Fitting a nanobody to a Psychrobacter phospholipid-binding protein

A surface rich in lysine and arginine poses an awkward chemical problem. These side chains carry positive charges at the ends of flexible, partly greasy stems, and a binder that covers them must make up for the water it displaces. Our target, a phospholipid-binding protein from Psychrobacter, presents such a site, built mostly from loops.

Target sequence: MAKKVPEGQQCLNYNGKSPATPSMTVSNIPTGAESLVFVYNDVSNKRMQHGGHGIVEFALPEGATSAEVPRVFGHTYEVPVGIEMVAEYRNRKGEAGGAYKPPCSGGKNHLYTVDVQAWQGDSVLAETTVEMGRY

Starting nanobody: QVQLAESGGGLVQPGGSLRLSCSASGGDFSKFDYGWYRQAPGKQRELVASILNDDSPETNYADSVKGRFTISRDNVEKRVYLEMNNLKPEDTAVYYCNADDDDDEYWGQGTQVTVSS

Predicted complex (target, then binder):
């Protein structure tokens, strides 16, 4: 069974209820990593496949090998302490932007993913892709 | 600029069949995801069926209509269809055609389907 985006976590246009990024604990962070970058994608939509749903960066405490990453609410530029917006999401013409766009296919069963990258300076030390679910 | 027009709604008896048609004009037909949505009085609009653009021609159905409804598209005639079989009173609603490309979302004005007991 394919994982589904939880009800209410879809975009406000389709009756989302305070939608936000999934809760995430990132473990096995490489030694020397200074931040984690989260790249949110709709892989069923080629224009949204490379961070089209937003890109944010979480600053790591020195020496961290794991981190609990705060949720980022959709449809706003406001981000939690420790988070910086790297790229706003791609929005429709005339729509307000923000740091994270929740799944917004209208229930057309698109696959949503997040790429989690550990960075040191300008180098990516590790990367993995996590399935967020279908919506 | 895209315009969607639904047709094929009407009054049918339970167990009957209808075929809804949605004509699309004013855009690149093959680039859109298409969906049929429905809204009954006092309820939120819900997805009934969807068919993704030509790059990903996957179909999807609400659990309540699986096995009874079929979505399809005709790229030559620029139409999207919803074939509805074994209709039930709970299928009574206004049915809306939806088109969504990377930049914009479009809705038709809707066609009434009434399944009278």
């Amino acid at each position: 069974m394919a994982k589904k985006v939880p009800e209410g976590q879809q975009c406000l246009n389709y009756n989302g209820k305070s939608p936000a990024t999934p809760s995430m604990t990132v473990s096995n962070i490489p030694t020397g990593a200074e931040s984690l970058v989260f790249v949110y994608n709709d892989v069923s939509n080629k224009r949204m496949q490379h961070g089209g749903h937003g890109i944010v960066e979480f600053a790591l405490p020195e020496g961290a090998t794991s981190a609990e990453v705060p949720r980022v609410f959709g449809h706003t530029y406001e981000v939690p302490v420790g988070i910086e917006m790297v790229a706003e999401y791609r929005n429709r013409k005339g729509e307000a932007g923000g740091a994270y766009k929740p799944p917004c296919s209208g229930g057309k069963n698109h696959l949503y993913t997040v790429d989690v990258q550990a960075w040191q300076g300008d180098s990516v030390l590790a990367e993995t892709t996590v399935e967020m679910g279908r919506y | 600029q895209v315009q969607l027009a639904e047709s094929g709604g009407g009054l049918v008896q339970p167990g009957g069949s209808l075929r809804l048609s949605c004509s699309a004009s004013g855009g690149d037909f093959s680039k859109f995801d298409y969906g049929w949505y429905r809204q009954a009085p006092g309820k939120q609009r819900e997805l009934v069926a969807s068919i993704l653009n030509d790059d990903s021609p996957e179909t999807n159905y609400a659990d309540s209509v699986k096995g009874r409804f079929t979505i399809s598209r005709d790229n030559v005639e620029k139409r999207v269809y919803l074939e509805m079989n074994n209709l039930k009173p709970e299928d009574t609603a206004v049915y809306y055609c939806n088109a969504d490309d990377d930049d914009d979302e479009y809705w038709g004005q809707g066609t009434q389907v009434t399944v009278s007991s």

Every structure and every effect on binding here is computed from a predicted complex, not measured. Numbering runs sequentially along each chain, without an antibody scheme, and each round makes substitutions in the best design so far.

1. The first round pairs p.Asp104Glu with p.Glu105Asp in CDR3, the nanobody's third binding loop. Asp104 grazes target Arg92 and Lys93, while Glu105 hydrogen-bonds to target Asn13 and Tyr14. The modelled interface holds about level, so the starting design stays. Both new residues lie by target Arg92, and two salt bridges disappear elsewhere. Conserving the charges evidently does not conserve the contacts.

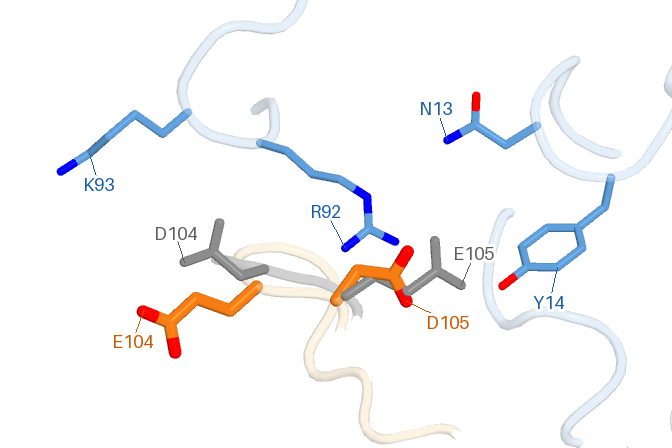
Substitutions p.Asp104Glu and p.Glu105Asp near target Asn13, Tyr14, Arg92 and Lys93, with old side chains gray, new ones orange and target residues blue. Each close-up shows one of several predicted models, with close polar atoms joined by dashes; the description keeps to bonds found in a majority of the models.

2. In CDR1, p.Gly35Asp replaces a glycine that just reaches target Lys108. The modelled interface deteriorates sharply, and glycine stays. The variant cannot be placed on the target with confidence. An acid beside a lysine looks attractive, but there may be no room for its side chain.

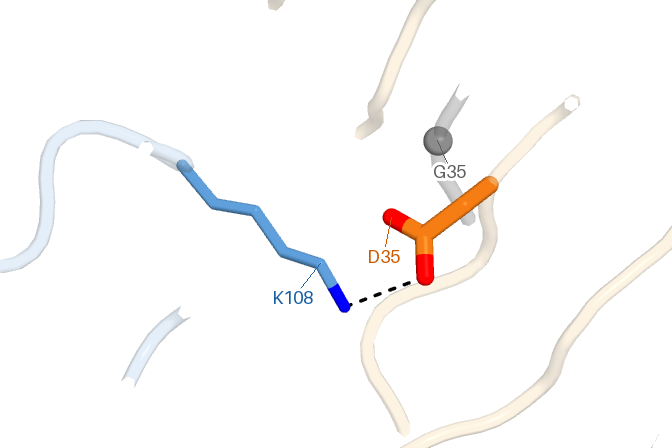
Substitution p.Gly35Asp beside target Lys108.

3. In CDR2, p.Asp55Glu lengthens an acid that forms a salt bridge with target Lys46. The modelled interface is essentially unchanged, and Asp55 is retained. Glu55 only brushes that lysine, and binder Leu52 leaves target His110, suggesting that neither contact matters much.

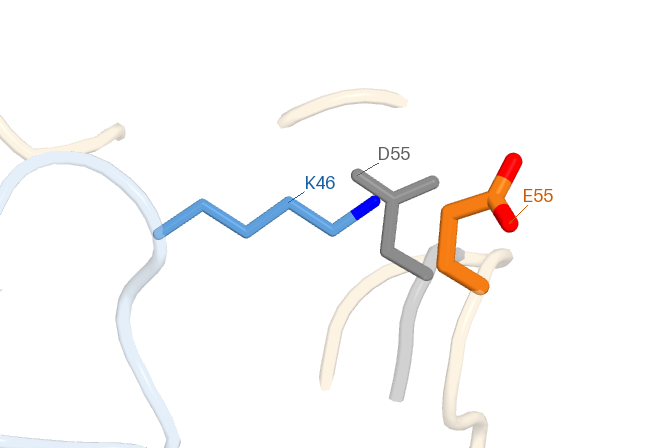
Substitution p.Asp55Glu beside target Lys46.

4. Also in CDR2, p.Ser50Lys changes a small residue resting against target Lys108. A large deterioration of the modelled interface follows, so serine remains. No reliable binding arrangement emerges, plausibly because a long, positive side chain both crowds and repels the target's lysine.

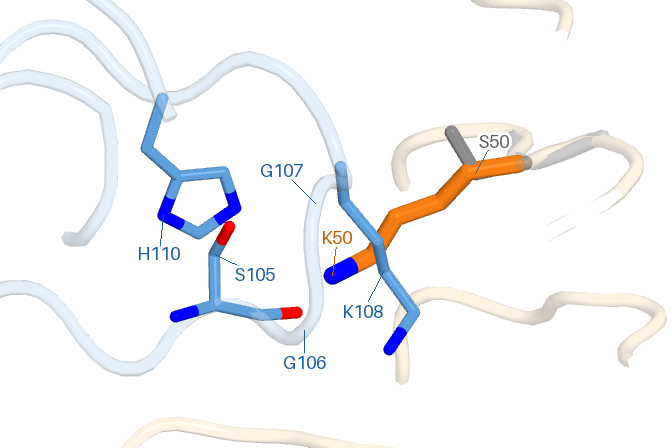
Substitution p.Ser50Lys, laid onto the earlier design's pose, near target Gly107, Lys108 and His110.

5. This round combines p.Tyr34Gln in CDR1 with p.Asp103Tyr in CDR3. Tyr34 skims target Lys108, and Asp103 forms salt bridges with target Arg47 and Arg90. The modelled interface improves, and both substitutions are carried forward. Gln34 remains peripheral, while Tyr103 lies against target Arg47, Arg92 and Lys93. A broad ring may suit those long side chains, although the gain cannot be assigned to either substitution alone.

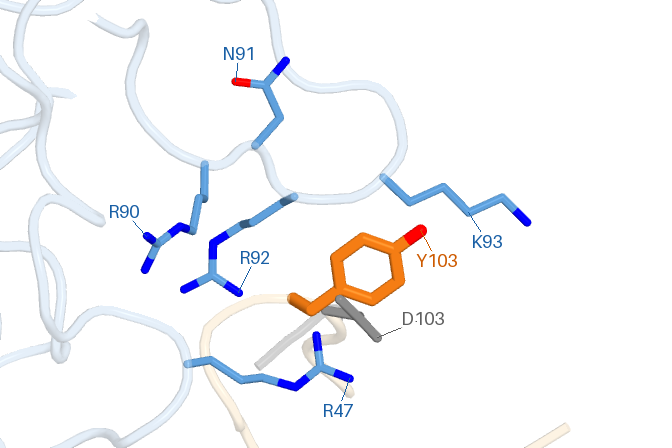
Substitution p.Asp103Tyr among target Arg47, Arg90, Arg92 and Lys93.

6. Next come p.Asp101Leu and p.Tyr103Phe in CDR3. Asp101 lightly touches target Asn45 and Arg47, and Tyr103 has the contacts just described. The modelled interface deteriorates, and the pair is dropped. Leu101 finds no lasting partner, and Phe103 settles against target Arg47, Met48 and Arg90. New salt bridges form elsewhere, but binder Asp102 loses target Met48 and Arg92. Either substitution could be responsible.

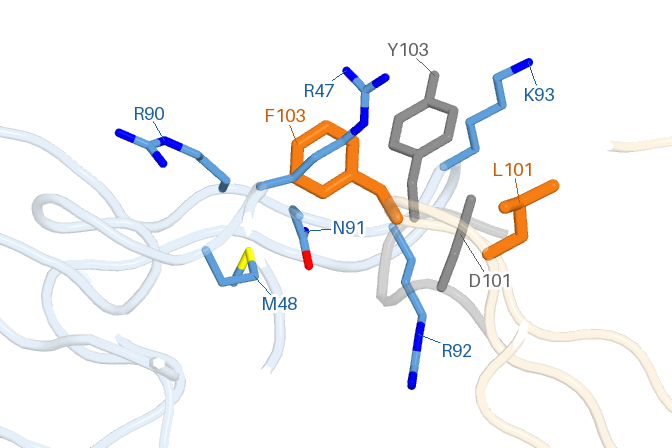
Substitutions p.Asp101Leu and p.Tyr103Phe with target Arg47, Met48, Arg90 and Arg92.

7. On its own, p.Tyr103Phe removes just the hydroxyl from the ring lying against target Arg47, Arg92 and Lys93. Again the modelled interface deteriorates, so tyrosine stays. The ring shifts toward target Met48 and Arg90, and binder Asp102 loses its salt bridge to target Arg92. Phenylalanine is therefore enough to cause a setback, perhaps by resettling the loop.

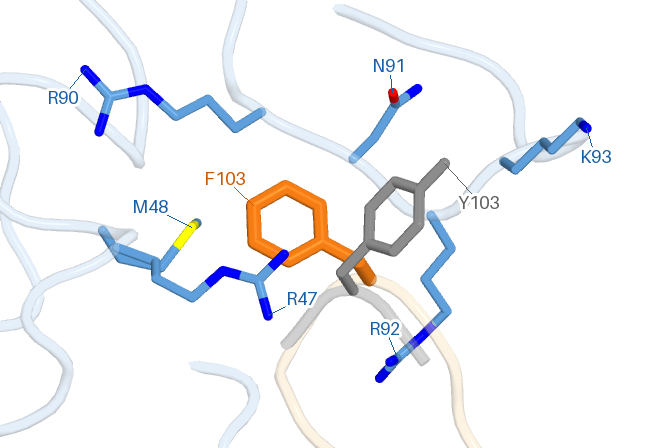
Substitution p.Tyr103Phe among target Arg47, Met48, Arg90 and Arg92.

8. Back in CDR1, p.Gln34Lys alters a residue in marginal contact with target Lys108. The modelled interface deteriorates, and glutamine is kept. Lys34 makes equally little contact, while binder Tyr103 loses its hold on target Arg92. Added positive charge near a positive site may be the cause, but the local contacts do not settle it.

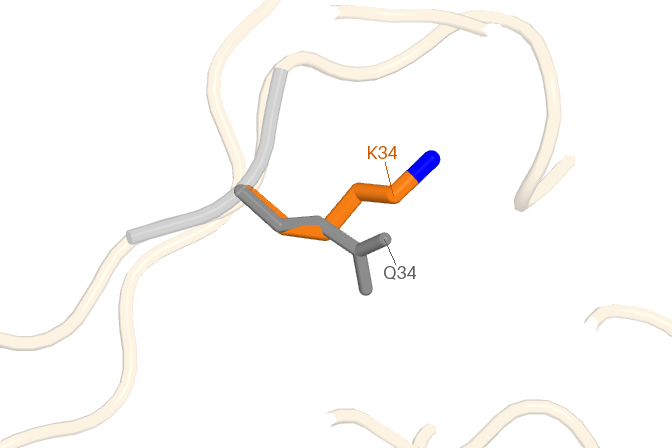
Substitution p.Gln34Lys, with no target residue close enough to be drawn.

9. With p.Tyr103Leu, a branched aliphatic side chain replaces the ring that meets target Arg47, Arg92 and Lys93. The modelled interface stays about the same, and Tyr103 remains. Leu103 contacts target Arg47, Met48, Arg90 and Asn91, while neighbouring binder acids gain contacts with target Arg47 and Arg92. Neither ring nor hydroxyl seems essential, then. How the whole loop adjusts may be what separates leucine from phenylalanine.

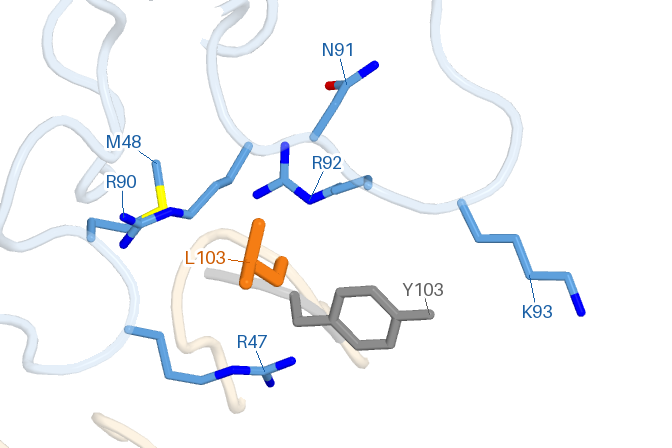
Substitution p.Tyr103Leu among target Arg47, Met48, Arg90, Asn91 and Arg92.

10. Further along CDR3, p.Glu105Pro replaces an acid that hydrogen-bonds to target Tyr14. The modelled interface improves, making this the best design so far. Pro105 nestles against target Asn13 and Tyr14. Binder Asn98 and Asp100 now hydrogen-bond to that tyrosine, and binder Asp101 gains a salt bridge to target Arg92, though some contacts outside CDR3 lapse. Proline restricts the backbone and may hold the loop in a shape that suits its neighbours.

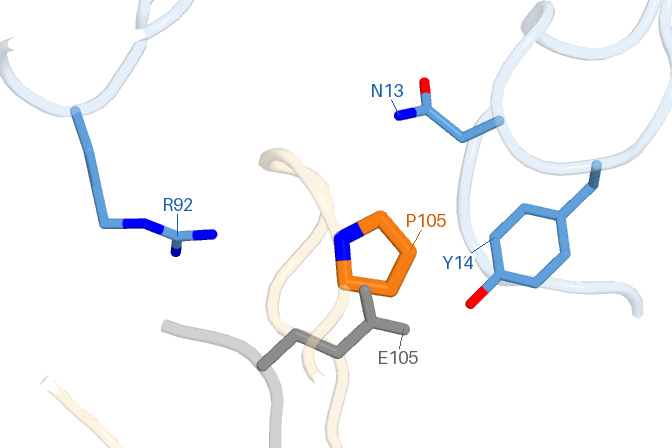
Substitution p.Glu105Pro near target Asn13, Tyr14 and Arg92.

11. Together, p.Asn98Asp and p.Asp102Ser move a negative charge within CDR3. Asn98 hydrogen-bonds to target Tyr14 and Lys108. Asp102 touches target Met48 and hydrogen-bonds to target His53, Tyr112 and Lys101, but sits near the like charge of target Asp42. The modelled interface deteriorates, and neither substitution is kept. Asp98 keeps the tyrosine bond and forms a salt bridge with target Lys108, while Ser102 turns to target Asn45 and Arg47. Losing the Asp102 network may outweigh the new charge pair, though the effects are not separated.

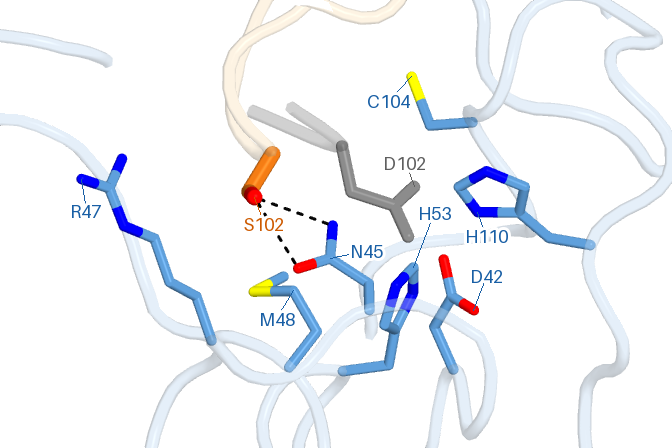
Substitution p.Asp102Ser with target Asp42, Asn45, Arg47, Met48 and His53.

12. The pair p.Tyr103Ser and p.Pro105Thr puts small polar residues into CDR3. By now Tyr103 rests on target Met48, Arg90, Asn91 and Arg92, and Pro105 on target Asn13 and Tyr14. The modelled interface deteriorates greatly, and both are rejected. Ser103 makes a backbone hydrogen bond with target Lys93, and Thr105 hydrogen-bonds to target Arg92. These bonds probably cannot replace the combined loss of packing and loop stiffness.

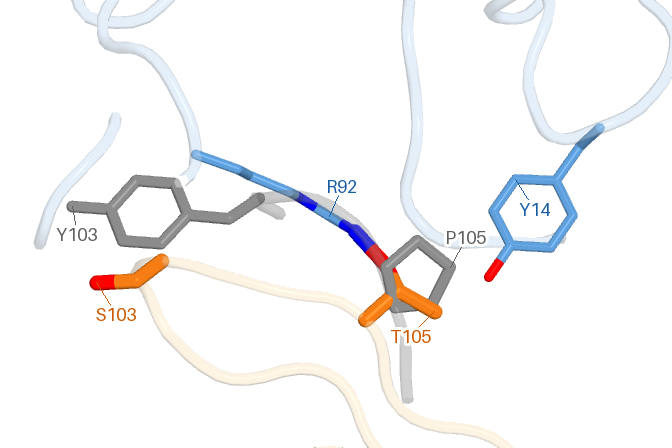
Substitutions p.Tyr103Ser and p.Pro105Thr near target Tyr14 and Arg92, with the old binder laid onto the new pose.

13. Two CDR3 acids change in p.Asp100Pro and p.Asp104Lys. Asp100 hydrogen-bonds to target Tyr14 and pairs with target Lys108. Asp104 pairs with target Lys101 and hydrogen-bonds to target Asn13, Arg92 and Glu95. Deterioration of the modelled interface is severe, so both acids stay. The prediction offers no trustworthy placement to inspect. Proline may distort the loop here, and the new lysine may repel target Lys101.

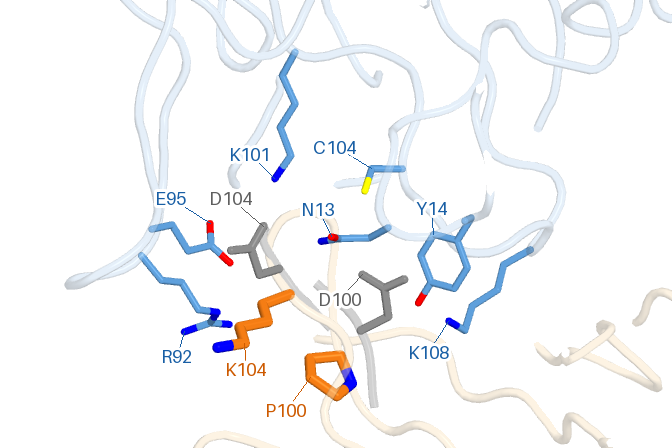
Substitutions p.Asp100Pro and p.Asp104Lys with target Tyr14, Glu95, Lys101 and Lys108.

14. In p.Asp101Lys, the charge is reversed at a residue that has a salt bridge to target Arg92 and a backbone hydrogen bond with target Asn45. The modelled interface deteriorates steeply, and aspartate is retained. Lys101 scarcely reaches the arginine, and the disturbance spreads: binder Asn98, Asp102 and Tyr103 lose target Tyr14, Met48 and Arg90, respectively. Repulsion probably displaces the loop.

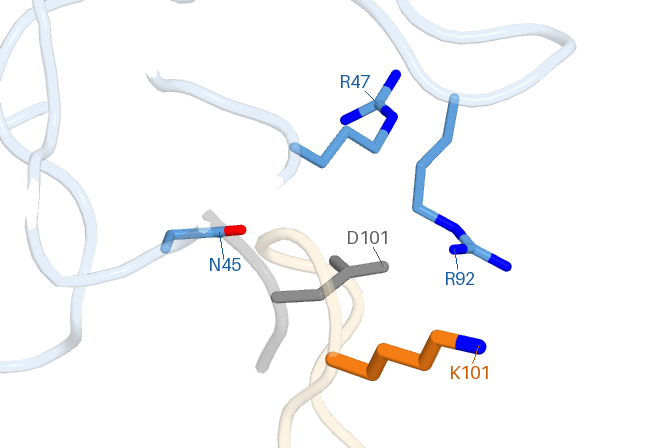
Substitution p.Asp101Lys near target Asn45, Arg47 and Arg92.

15. This round joins p.Asp100Ser with p.Tyr106Phe in CDR3. Asp100 engages target Tyr14 and Lys108, while Tyr106 leans on target Arg92 and hydrogen-bonds to it. The modelled interface shows little change, and the pair is not adopted. Ser100 hydrogen-bonds to target Lys108 and the backbone of target Ser105, and Phe106 still lies against the arginine. A neutral hydrogen bond may suffice at position 100, although new packing of binder Asp102 against target His53 and Tyr112 could be compensating.

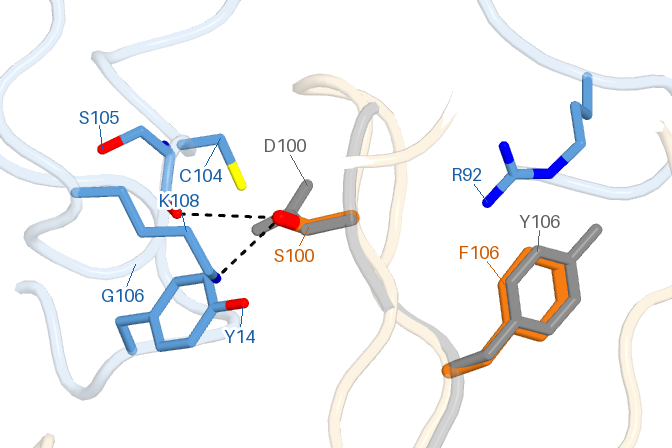
Substitutions p.Asp100Ser and p.Tyr106Phe with target Tyr14, Arg92, Ser105 and Lys108.

The best design overall comes from round 10 and carries p.Tyr34Gln, p.Asp103Tyr and p.Glu105Pro. Its interface is confidently predicted and far better in the model than the starting one.

Final nanobody: QVQLAESGGGLVQPGGSLRLSCSASGGDFSKFDQGWYRQAPGKQRELVASILNDDSPETNYADSVKGRFTISRDNVEKRVYLEMNNLKPEDTAVYYCNADDDYDPYWGQGTQVTVSS

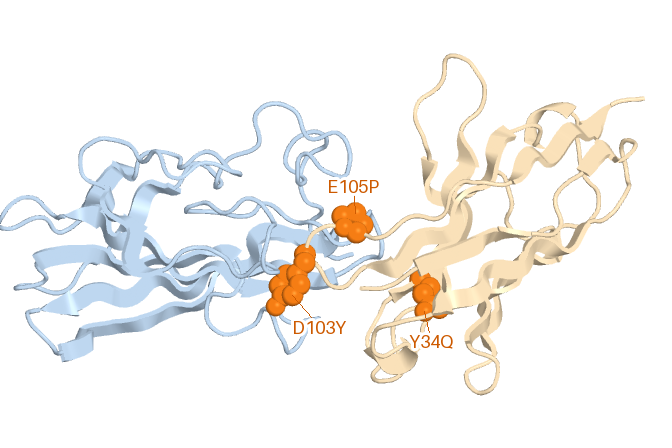
The whole final complex, with the target pale blue, the binder pale orange and the side chains that differ from the start as orange spheres.

For this target, the predictions favor a binder that surrounds target Lys108 and Tyr14 while spreading CDR3 across the region around target Arg92. Binder Asp33, Tyr37, Ser50, Leu52, Asn98 and Asp100 enclose the lysine, and framework Trp107 helps cover the tyrosine. In the binder's CDR3, the favored pattern has acids at 101 and 104 for salt bridges, aspartate at 102 for hydrogen bonds, proline at 105 and a ring at 106. Position 103 appears to want a substantial packing side chain, with tyrosine and leucine faring better than phenylalanine.

The predictions argue against crowding the binder's small Gly35 and Ser50 with charged residues, and against trading Tyr103 and Pro105 together for small polar ones. They also discourage added lysine, since every variant that introduces one fares worse. Yet negative charge alone is no recipe: an acid seems to help only where it has room and a well-placed partner.